# Changes to a minibinder against the thioesterase FadM

The target was FadM, a long-chain acyl-CoA thioesterase from Bacillales. The site comprised an exposed β-strand, the helical surface beside it and the surrounding loops.

Target sequence: MQVSLEIIVRSTEIDVNGHVNNAKYLEYMEWGREEWYERADLPYDRFLAMGIQTVTVNININYRRECRQGDHLTIWTKPLRRGRTSFVLKQEILNERGEVAADAEVTSVCMDVATRRSRPLPDELARYFPTYNPDESSGGPQDPAGKAG

Starting minibinder, 93 residues: SLISDRRLRDSDGREYRVYITIDDDDFDDLIDDGERLFRRIIRLFPDDLPGINQNFWFDFDDEVYYIRITINGRFSFEIRIDRDGIRIRILSS

Predicted complex (target, then binder):
């Protein structure tokens, strides 16, 4: 399930150089993930009713193109892969020409609110992910050895 | 409060000031707000789009935050934040 959010860059979102600040791209992506959860029928209150809190444990983002006030941007969010307790959403921000301004992989973990330990994804969330990797890292301080080549 | 004020220099002589403060009272709440910390820190760097990669990790078990910033595929450094302090190290220059 891929979800889009369209925004128009406002004057309060521009740095002194006339461009969208890099931190603002992250904020747009956060809004895009909120839209994805809403569309998946998994708003924050529903997670709490299951005793679950999602915690963002990794964001890997590439900034590729500048954006300016008045630009129409489309934030795309899709499920990419999951592990037992973690899941990855792929996000892209597209400009009006269909070019990628920024792209990211965002890894989150399901945490049991009562114990504050990671727990398996509920079926209501797991069903959206096309790829299951039981060894998927929930995040960590090191780059994977051997994959970077 | 945790405080770090560092100046880093890449191989081309460009200088980057990394100034970070974290209120000790707020550190326990950062588990839900680590993304906000990430956004605050990346505002400190030059607007050198394109060619910037930023990678944020939160080690949930140890409550440690890592932010790696790579500029133009060449200059990389890492910011490590935990309850005991803020450490910055150059990974490649």
């Amino acid at each position: 399930m891929q979800v889009s959010l369209e925004i128009i860059v406002r004057s309060t979102e521009i740095d002194v150089n006339g461009h969208v600040n890099n931190a603002k791209y992250l904020e747009y992506m956060e809004w895009g993930r909120e839209e994805w959860y809403e569309r998946a029928d998994l708003p924050y209150d529903r997670f709490l009713a299951m005793g679950i809190q999602t915690v963002t444990v990794n964001i890997n983002i590439n900034y590729r193109r500048e954006c300016r006030q008045g630009d129409h941007l489309t934030i795309w969010t899709k499920p990419l892969r999951r592990g037992r307790t973690s899941f990855v959403l792929k996000q892209e921000i597209l400009n009006e020409r269909g070019e990628v301004a920024a792209d990211a992989e965002v890894t989150s973990v399901c945490m049991d609110v009562a114990t504050r330990r990671s727990r398996p994804l509920p079926d209501e969330l797991a069903r959206y992910f096309p790829t299951y990797n039981p060894d998927e890292s929930s995040g960590g301080p090191q780059d994977p050895a051997g994959k970077a080549g | 409060s945790l405080i770090s004020d560092r100046r880093l220099r890449d191989s081309d002589g460009r200088e980057y000031r990394v100034y970070i403060t974290i209120d000790d009272d707020d550190f326990d709440d950062l588990i839900d707000d680590g993304e906000r910390l990430f956004r605050r820190i990346i505002r400190l760097f030059p607007d050198d789009l394109p060619g910037i990669n930023q990678n944020f990790w939160f080690d949930f078990d140890d409550e440690v935050y890592y932010i790696r910033i790579t500029i133009n595929g060449r200059f990389s450094f890492e910011i490590r934040i935990d309850r005991d302090g803020i450490r910055i190290r150059i990974l490649s220059s």

Every structure and outcome here came from computation, and none from experiment.

At the start, binder residues Gly51 to Phe58 formed a strand that paired with target Val57 to Tyr63, while binder residues from Glu35 to Arg43 faced the target helix. Each variant was made from the best design so far, called the parent sequence, and compared with it.

## 1. R36L + Q54M

Binder Arg36 had no stable contact with the target. Binder Gln54 paired with the backbone of target Ile61 and lay against Tyr63, hydrogen-bonding to it. With R36L + Q54M, predicted affinity climbed, and this variant became the parent sequence.

Met54 kept the pairing and packing without the hydrogen bond to Tyr63, while Leu36 made no lasting contact. A flexible nonpolar side chain may suit the aromatic ring, although neither change was tested alone.

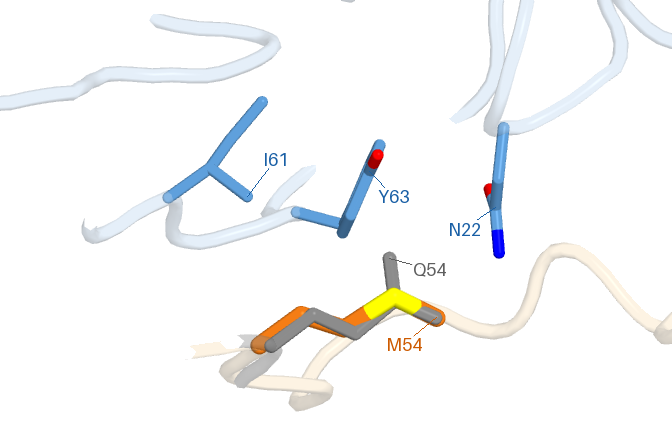
Q54M near target Asn22, Ile61 and Tyr63, with the old side chain in gray, the new one in orange and target residues in blue. The close-ups each come from a single predicted structure, whose polar contacts are dashed; some don't hold up in repeat predictions, and the text doesn't count them.

## 2. P50W + N55T

Binder Pro50 rested on target Glu66, and binder Asn55 hydrogen-bonded to target Asn58 and touched Asn60. P50W + N55T gave what was predicted to be a poorer binder than the parent sequence.

Trp50 spread across target Tyr63 to Glu66, while Thr55 retained only the Asn60 contact. The lost hydrogen bond, or the loss of proline's rigidity, may have outweighed the broader packing.

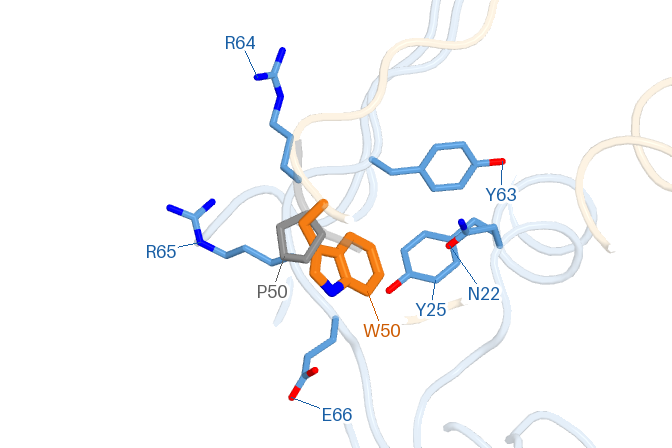
P50W beside target Tyr63, Arg64, Arg65 and Glu66.

## 3. R39Y + P50A

Binder Arg39 lay along target Leu26 and Glu27 and formed a salt bridge with Glu30; binder Pro50 touched target Glu66. In the predictions, R39Y + P50A appeared to compromise binding.

Tyr39 kept the helix packing but made no bond to Glu30, and Ala50 only grazed the target. Either loss could have contributed, as could contact shifts elsewhere.

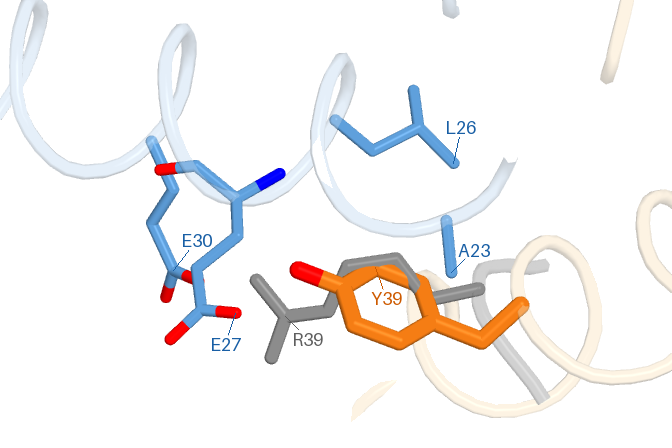
R39Y beside target Ala23, Leu26, Glu27 and Glu30.

## 4. D32R + M54Q

Binder Asp32 formed a salt bridge with target Arg116, and binder Met54 sat against target Tyr63. Variant D32R + M54Q was modelled as a weaker binder.

Arg32 found no stable partner, and Gln54 regained its hydrogen bond to Tyr63. The result fitted a preference for methionine over glutamine, though the charge reversal near Arg116 clouded that reading.

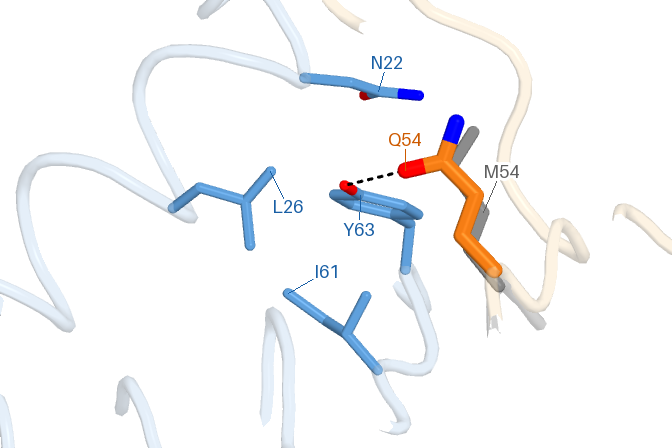
M54Q near target Asn22, Leu26, Ile61 and Tyr63.

## 5. E35D + M54I

Binder Glu35 formed a salt bridge with target Arg33, hydrogen-bonded to Thr56 and touched Ile59, despite sitting near negatively charged Glu30. Binder Met54 contacted target Tyr63. With E35D + M54I, computed affinity slipped.

Asp35 held the salt bridge but lost Thr56 and Ile59, and Ile54 leaned on target Ile61 instead of Tyr63. Shorter reach was a plausible cost at both positions.

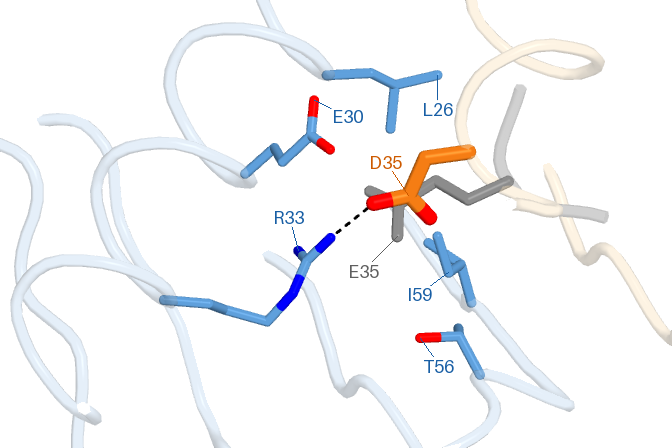
E35D among target Glu30, Arg33, Thr56 and Ile59.

## 6. D32Y + F56Y

Binder Asp32 paired with target Arg116. Binder Phe56 made backbone hydrogen bonds with target Asn58 and Ile59 and lay on the latter. D32Y + F56Y left the binder likely on par with the parent sequence, as modelled.

Tyr32 rested against Arg116 and hydrogen-bonded to it, while Tyr56 kept the old contacts and added packing on Asn58. The salt bridge seemed replaceable, but neither change was carried forward.

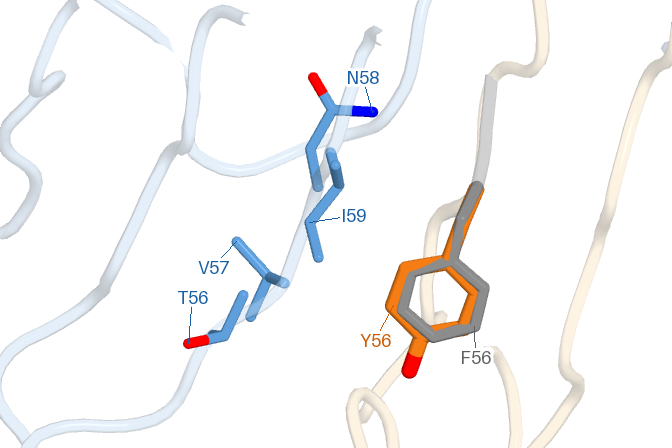
F56Y along target Thr56, Val57, Asn58 and Ile59.

## 7. R43L + L91I

Binder Arg43 touched target Ala23, and binder Leu91 had no regular target contact. R43L + L91I appeared to weaken predicted binding.

Leu43 engaged target Asn22, and Ile91 stayed out of contact. Neighbouring binder Ile42 lost its hold on target Asn22, Ala23 and Leu26, so disturbed packing against the helix was a possible cause.

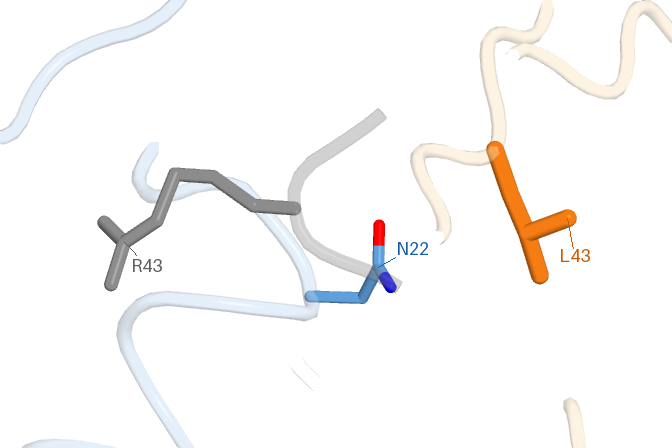
R43L near target Asn22, with the old binder superimposed on the new pose.

## 8. D32T + I52T

Binder Asp32 was salt-bridged to target Arg116, and binder Ile52 met target Tyr63 through both backbone pairing and packing. Variant D32T + I52T behaved in the predictions much like the parent sequence, which was retained.

Thr32 only brushed target Gln53, and Thr52 kept just the backbone bond. Neither the salt bridge nor the packing from position 52 seemed essential.

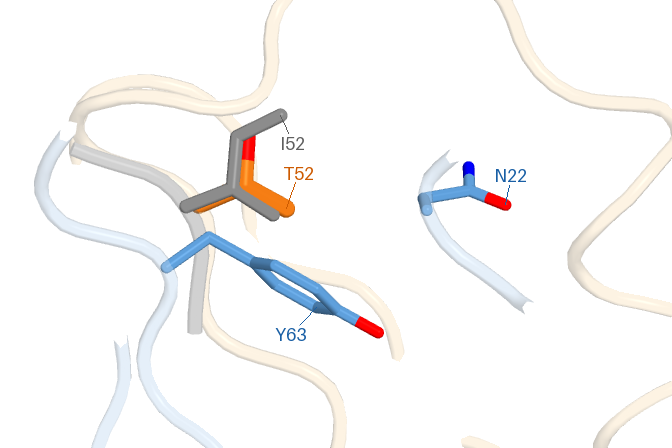
I52T beside target Asn22 and Tyr63.

## 9. E35D + D47P

Binder Glu35 engaged target Arg33, Thr56 and Ile59, whereas binder Asp47 scarcely reached target Asn17 and Asn22. Where E35D + D47P was made, expected affinity fell.

Asp35 kept Arg33 and Thr56 but lost Ile59, and Pro47 stayed peripheral. Both variants containing E35D had now fared worse, suggesting that glutamate's length mattered, though each carried another change.

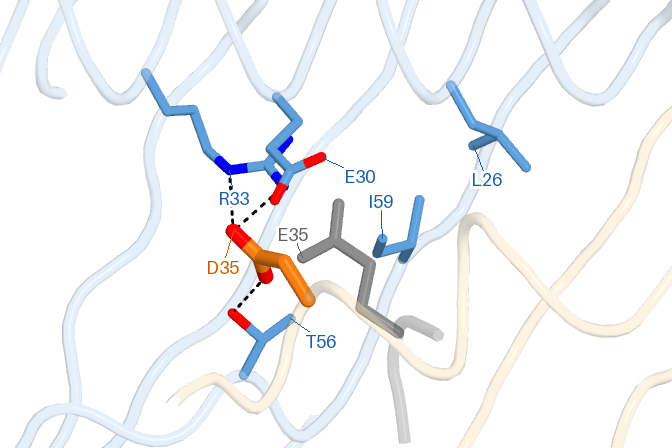
E35D with target Leu26, Glu30, Arg33, Thr56 and Ile59.

## 10. R39Y + M54W

Binder Arg39 contacted target Leu26, Glu27 and Glu30, and binder Met54 lay against target Tyr63. R39Y + M54W produced a binder predicted to be about level with the parent sequence, and it was not adopted.

Tyr39 packed against Leu26 and hydrogen-bonded to its backbone and to Glu30. Trp54 covered target Ile61 and Tyr63. Both rings seemed to be accommodated, though a gain from one could have masked a cost from the other.

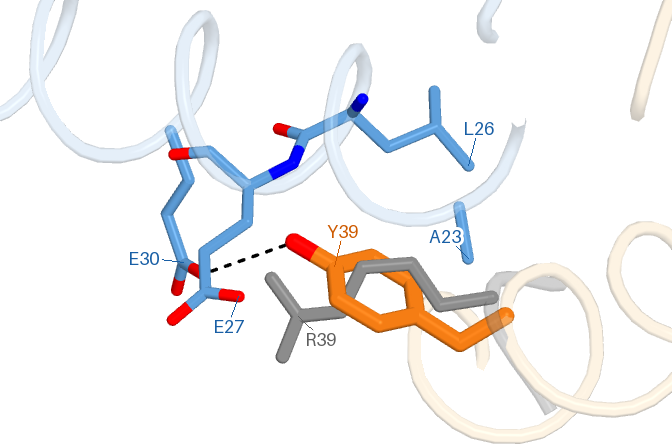
R39Y facing target Ala23, Leu26, Glu27 and Glu30.

## 11. N53T + N55L

Binder Asn53 hydrogen-bonded to target Asn60, Asn62 and the Ile61 backbone, and binder Asn55 to target Asn58. As computed, N53T + N55L appeared to impair binding.

Thr53 bonded only to Asn62, and Leu55 merely rested on Asn60. This asparagine-rich face of the target strand probably favored amide side chains, which both donate and accept hydrogen bonds.

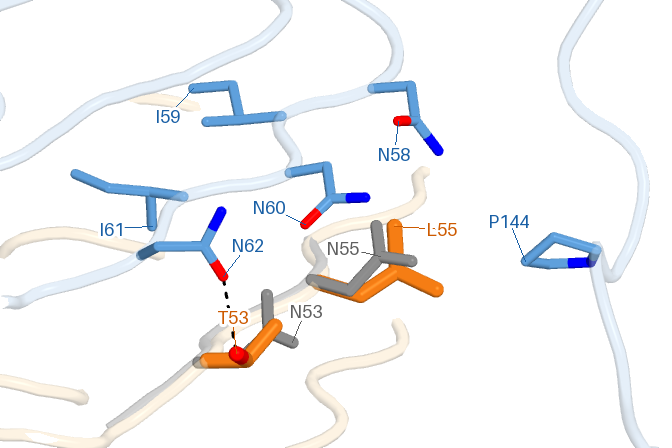
N53T + N55L along target Asn58 to Asn62.

## 12. D32L + E35R

Binder Asp32 and Glu35 formed salt bridges with target Arg116 and Arg33, respectively. Variant D32L + E35R behaved as a compromised binder in the modelling.

Leu32 made a backbone hydrogen bond to target Gln53. Arg35 paired with target Glu34 and gave up Arg33, Thr56 and Ile59. The new salt bridge apparently did not replace what glutamate had supplied, and some helix packing was lost too.

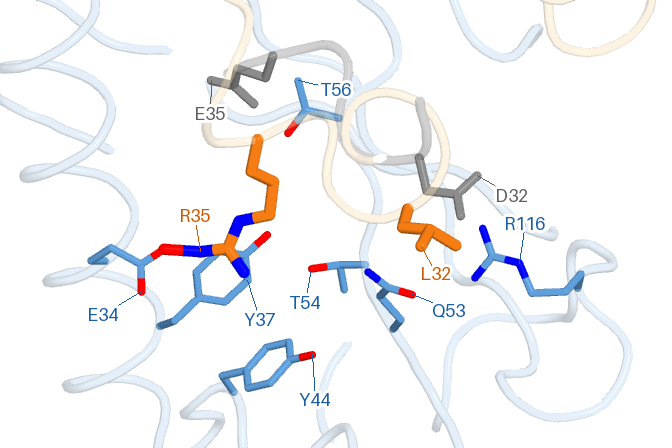
D32L + E35R near target Glu34, Gln53, Thr56 and Arg116, with the old binder superimposed on the new pose.

## 13. G51R + R89H

Binder Gly51 paired with the backbone of target Tyr63, and binder Arg89 formed a salt bridge with target Asp143. With G51R + R89H, predicted affinity dropped.

Both interactions disappeared, and Arg51 only skimmed target Tyr63 and Arg64. Glycine may allow a backbone shape needed at this end of the strand, but the lost salt bridge could also explain the result.

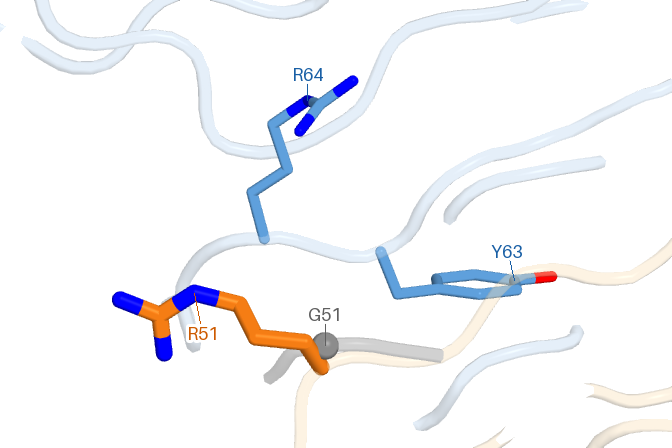
G51R beside target Tyr63 and Arg64.

## 14. D24R + I42L

Binder Asp24 had no consistent target contact, while binder Ile42 nestled against target Asn22, Ala23 and Leu26. D24R + I42L was expected to make a poorer binder than the parent sequence.

Leu42 lost the Asn22 contact, and Arg24 remained unengaged. So small a difference did not clearly explain the outcome.

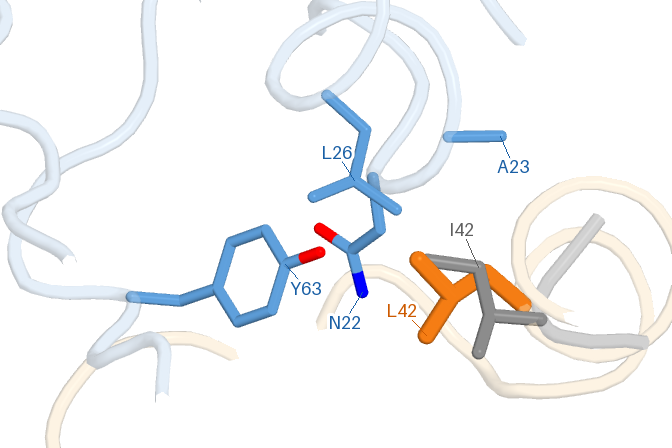
I42L among target Asn22, Ala23, Leu26 and Tyr63.

## 15. R39Y + I41H

Binder Arg39 lay on target Leu26 and Glu27 and was salt-bridged to Glu30; binder Ile41 had no persistent contact. R39Y + I41H appeared to boost predicted binding, and this variant became the parent sequence.

The binder shifted on the target. Tyr39 settled on target Ala23 and Leu26 and hydrogen-bonded to Glu30, while binder Arg40 took over the salt bridge. Binder Leu36 gained packing on target Thr56 and Val57. Binder Asp32, Glu35 and Phe38 let go of target Arg116, Ile59 and Leu26, respectively.

His41 made no stable contact itself. Since R39Y had brought no gain alongside other changes, His41 may have helped indirectly by reshaping the loop.

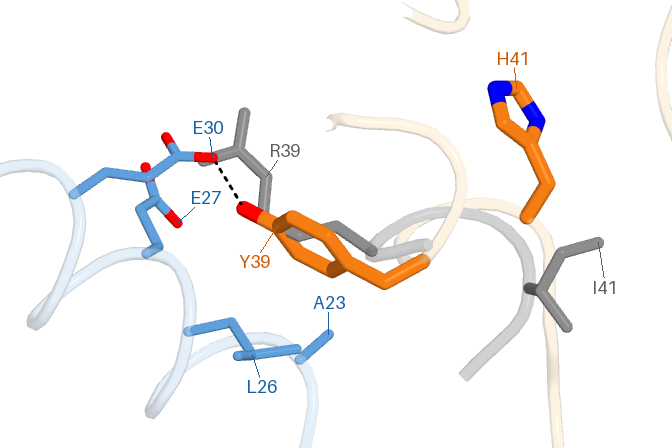
R39Y + I41H with target Ala23, Leu26, Glu27 and Glu30.

## 16. F56Y + R68H

Binder Phe56 now touched target Leu26 as well as Ile59, and binder Arg68 had no firm contact. Variant F56Y + R68H was computed to be a weaker binder.

Tyr56 preserved the old contacts, and His68 reached target Pro141. Farther away, binder Leu49 lost its packing on target Asn22, Tyr25 and Tyr63. That rearrangement may have been the cost, since F56Y had seemed tolerated in variant 6.

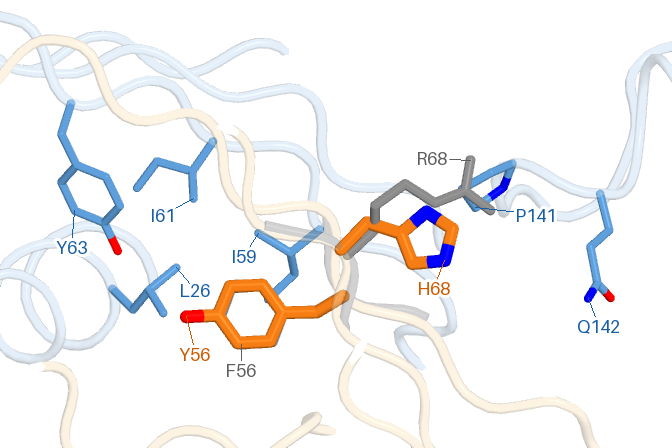
F56Y + R68H near target Leu26, Ile59, Tyr63 and Pro141.

## 17. Y39I + F58W

Binder Tyr39 engaged target Ala23, Leu26 and Glu30, and binder Phe58 paired with the backbone of target Val57. With Y39I + F58W, predicted affinity fell sharply.

Ile39 retained only Leu26, whereas Trp58 kept the backbone bond. Loss of tyrosine's ring and hydroxyl was the likelier cause, though a penalty from the bulkier tryptophan could not be excluded.

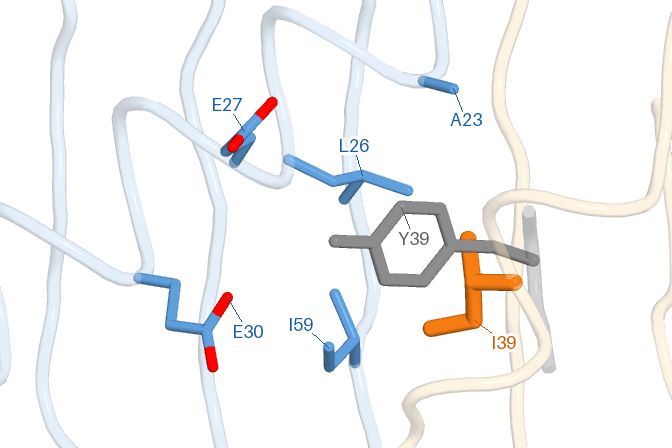
Y39I beside target Ala23, Leu26 and Glu30.

## 18. D33N + M54I

Binder Asp33 lightly brushed target Tyr44, Gln53 and Thr54, and binder Met54 lay against target Asn22 and Tyr63. D33N + M54I yielded a binder predicted to be poorer than the parent sequence.

Asn33 gained a backbone hydrogen bond to Gln53, while Ile54 kept Tyr63 but lost Asn22. As in variant 5, branched isoleucine may have lacked methionine's reach.

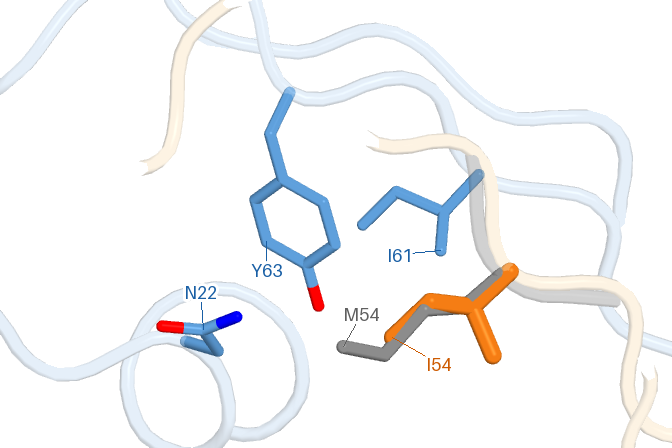
M54I near target Asn22, Ile61 and Tyr63.

## The final design

Variant 15 was the best overall, carrying R36L + R39Y + I41H + Q54M. It was predicted to bind far better than the starting design, and its interface was modelled with confidence.

Final sequence: SLISDRRLRDSDGREYRVYITIDDDDFDDLIDDGELLFYRHIRLFPDDLPGINMNFWFDFDDEVYYIRITINGRFSFEIRIDRDGIRIRILSS

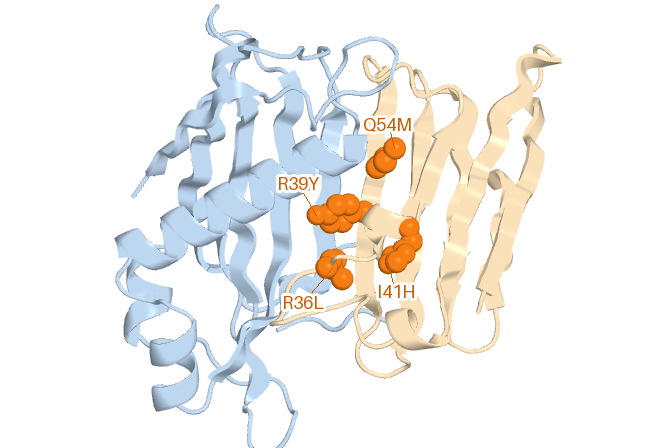
The final complex, with the target in pale blue, the binder in pale orange and side chains that differ from the start as orange spheres.

## What FadM wants from a binder

The predictions favored a binder strand, residues 51 to 58, paired with target Val57 to Tyr63. Along it they favored glycine at 51, asparagines at 53 and 55 facing the target's asparagines, and a long nonpolar side chain at 54, preferably methionine, against target Tyr63. An aromatic ring at binder position 56 covered target Leu26 and Ile59, and binder Leu49 and Pro50 packed around the Tyr63 end of the target strand.

Against the helix, the favored arrangement had binder Tyr39 on target Ala23, Leu26 and Glu30, with binder Glu35 and Arg40 salt-bridged to target Arg33 and Glu30. Binder Leu36 supplied nonpolar packing on the target strand, and His41 accompanied this pose without a direct contact.

Because changes came in pairs, preferences at single positions remained inferences. On the binder, the predictions argued against shortening Glu35 or reversing its charge, placing isoleucine at 39 or 54, replacing Pro50 or Gly51, and giving up the amides at 53 and 55.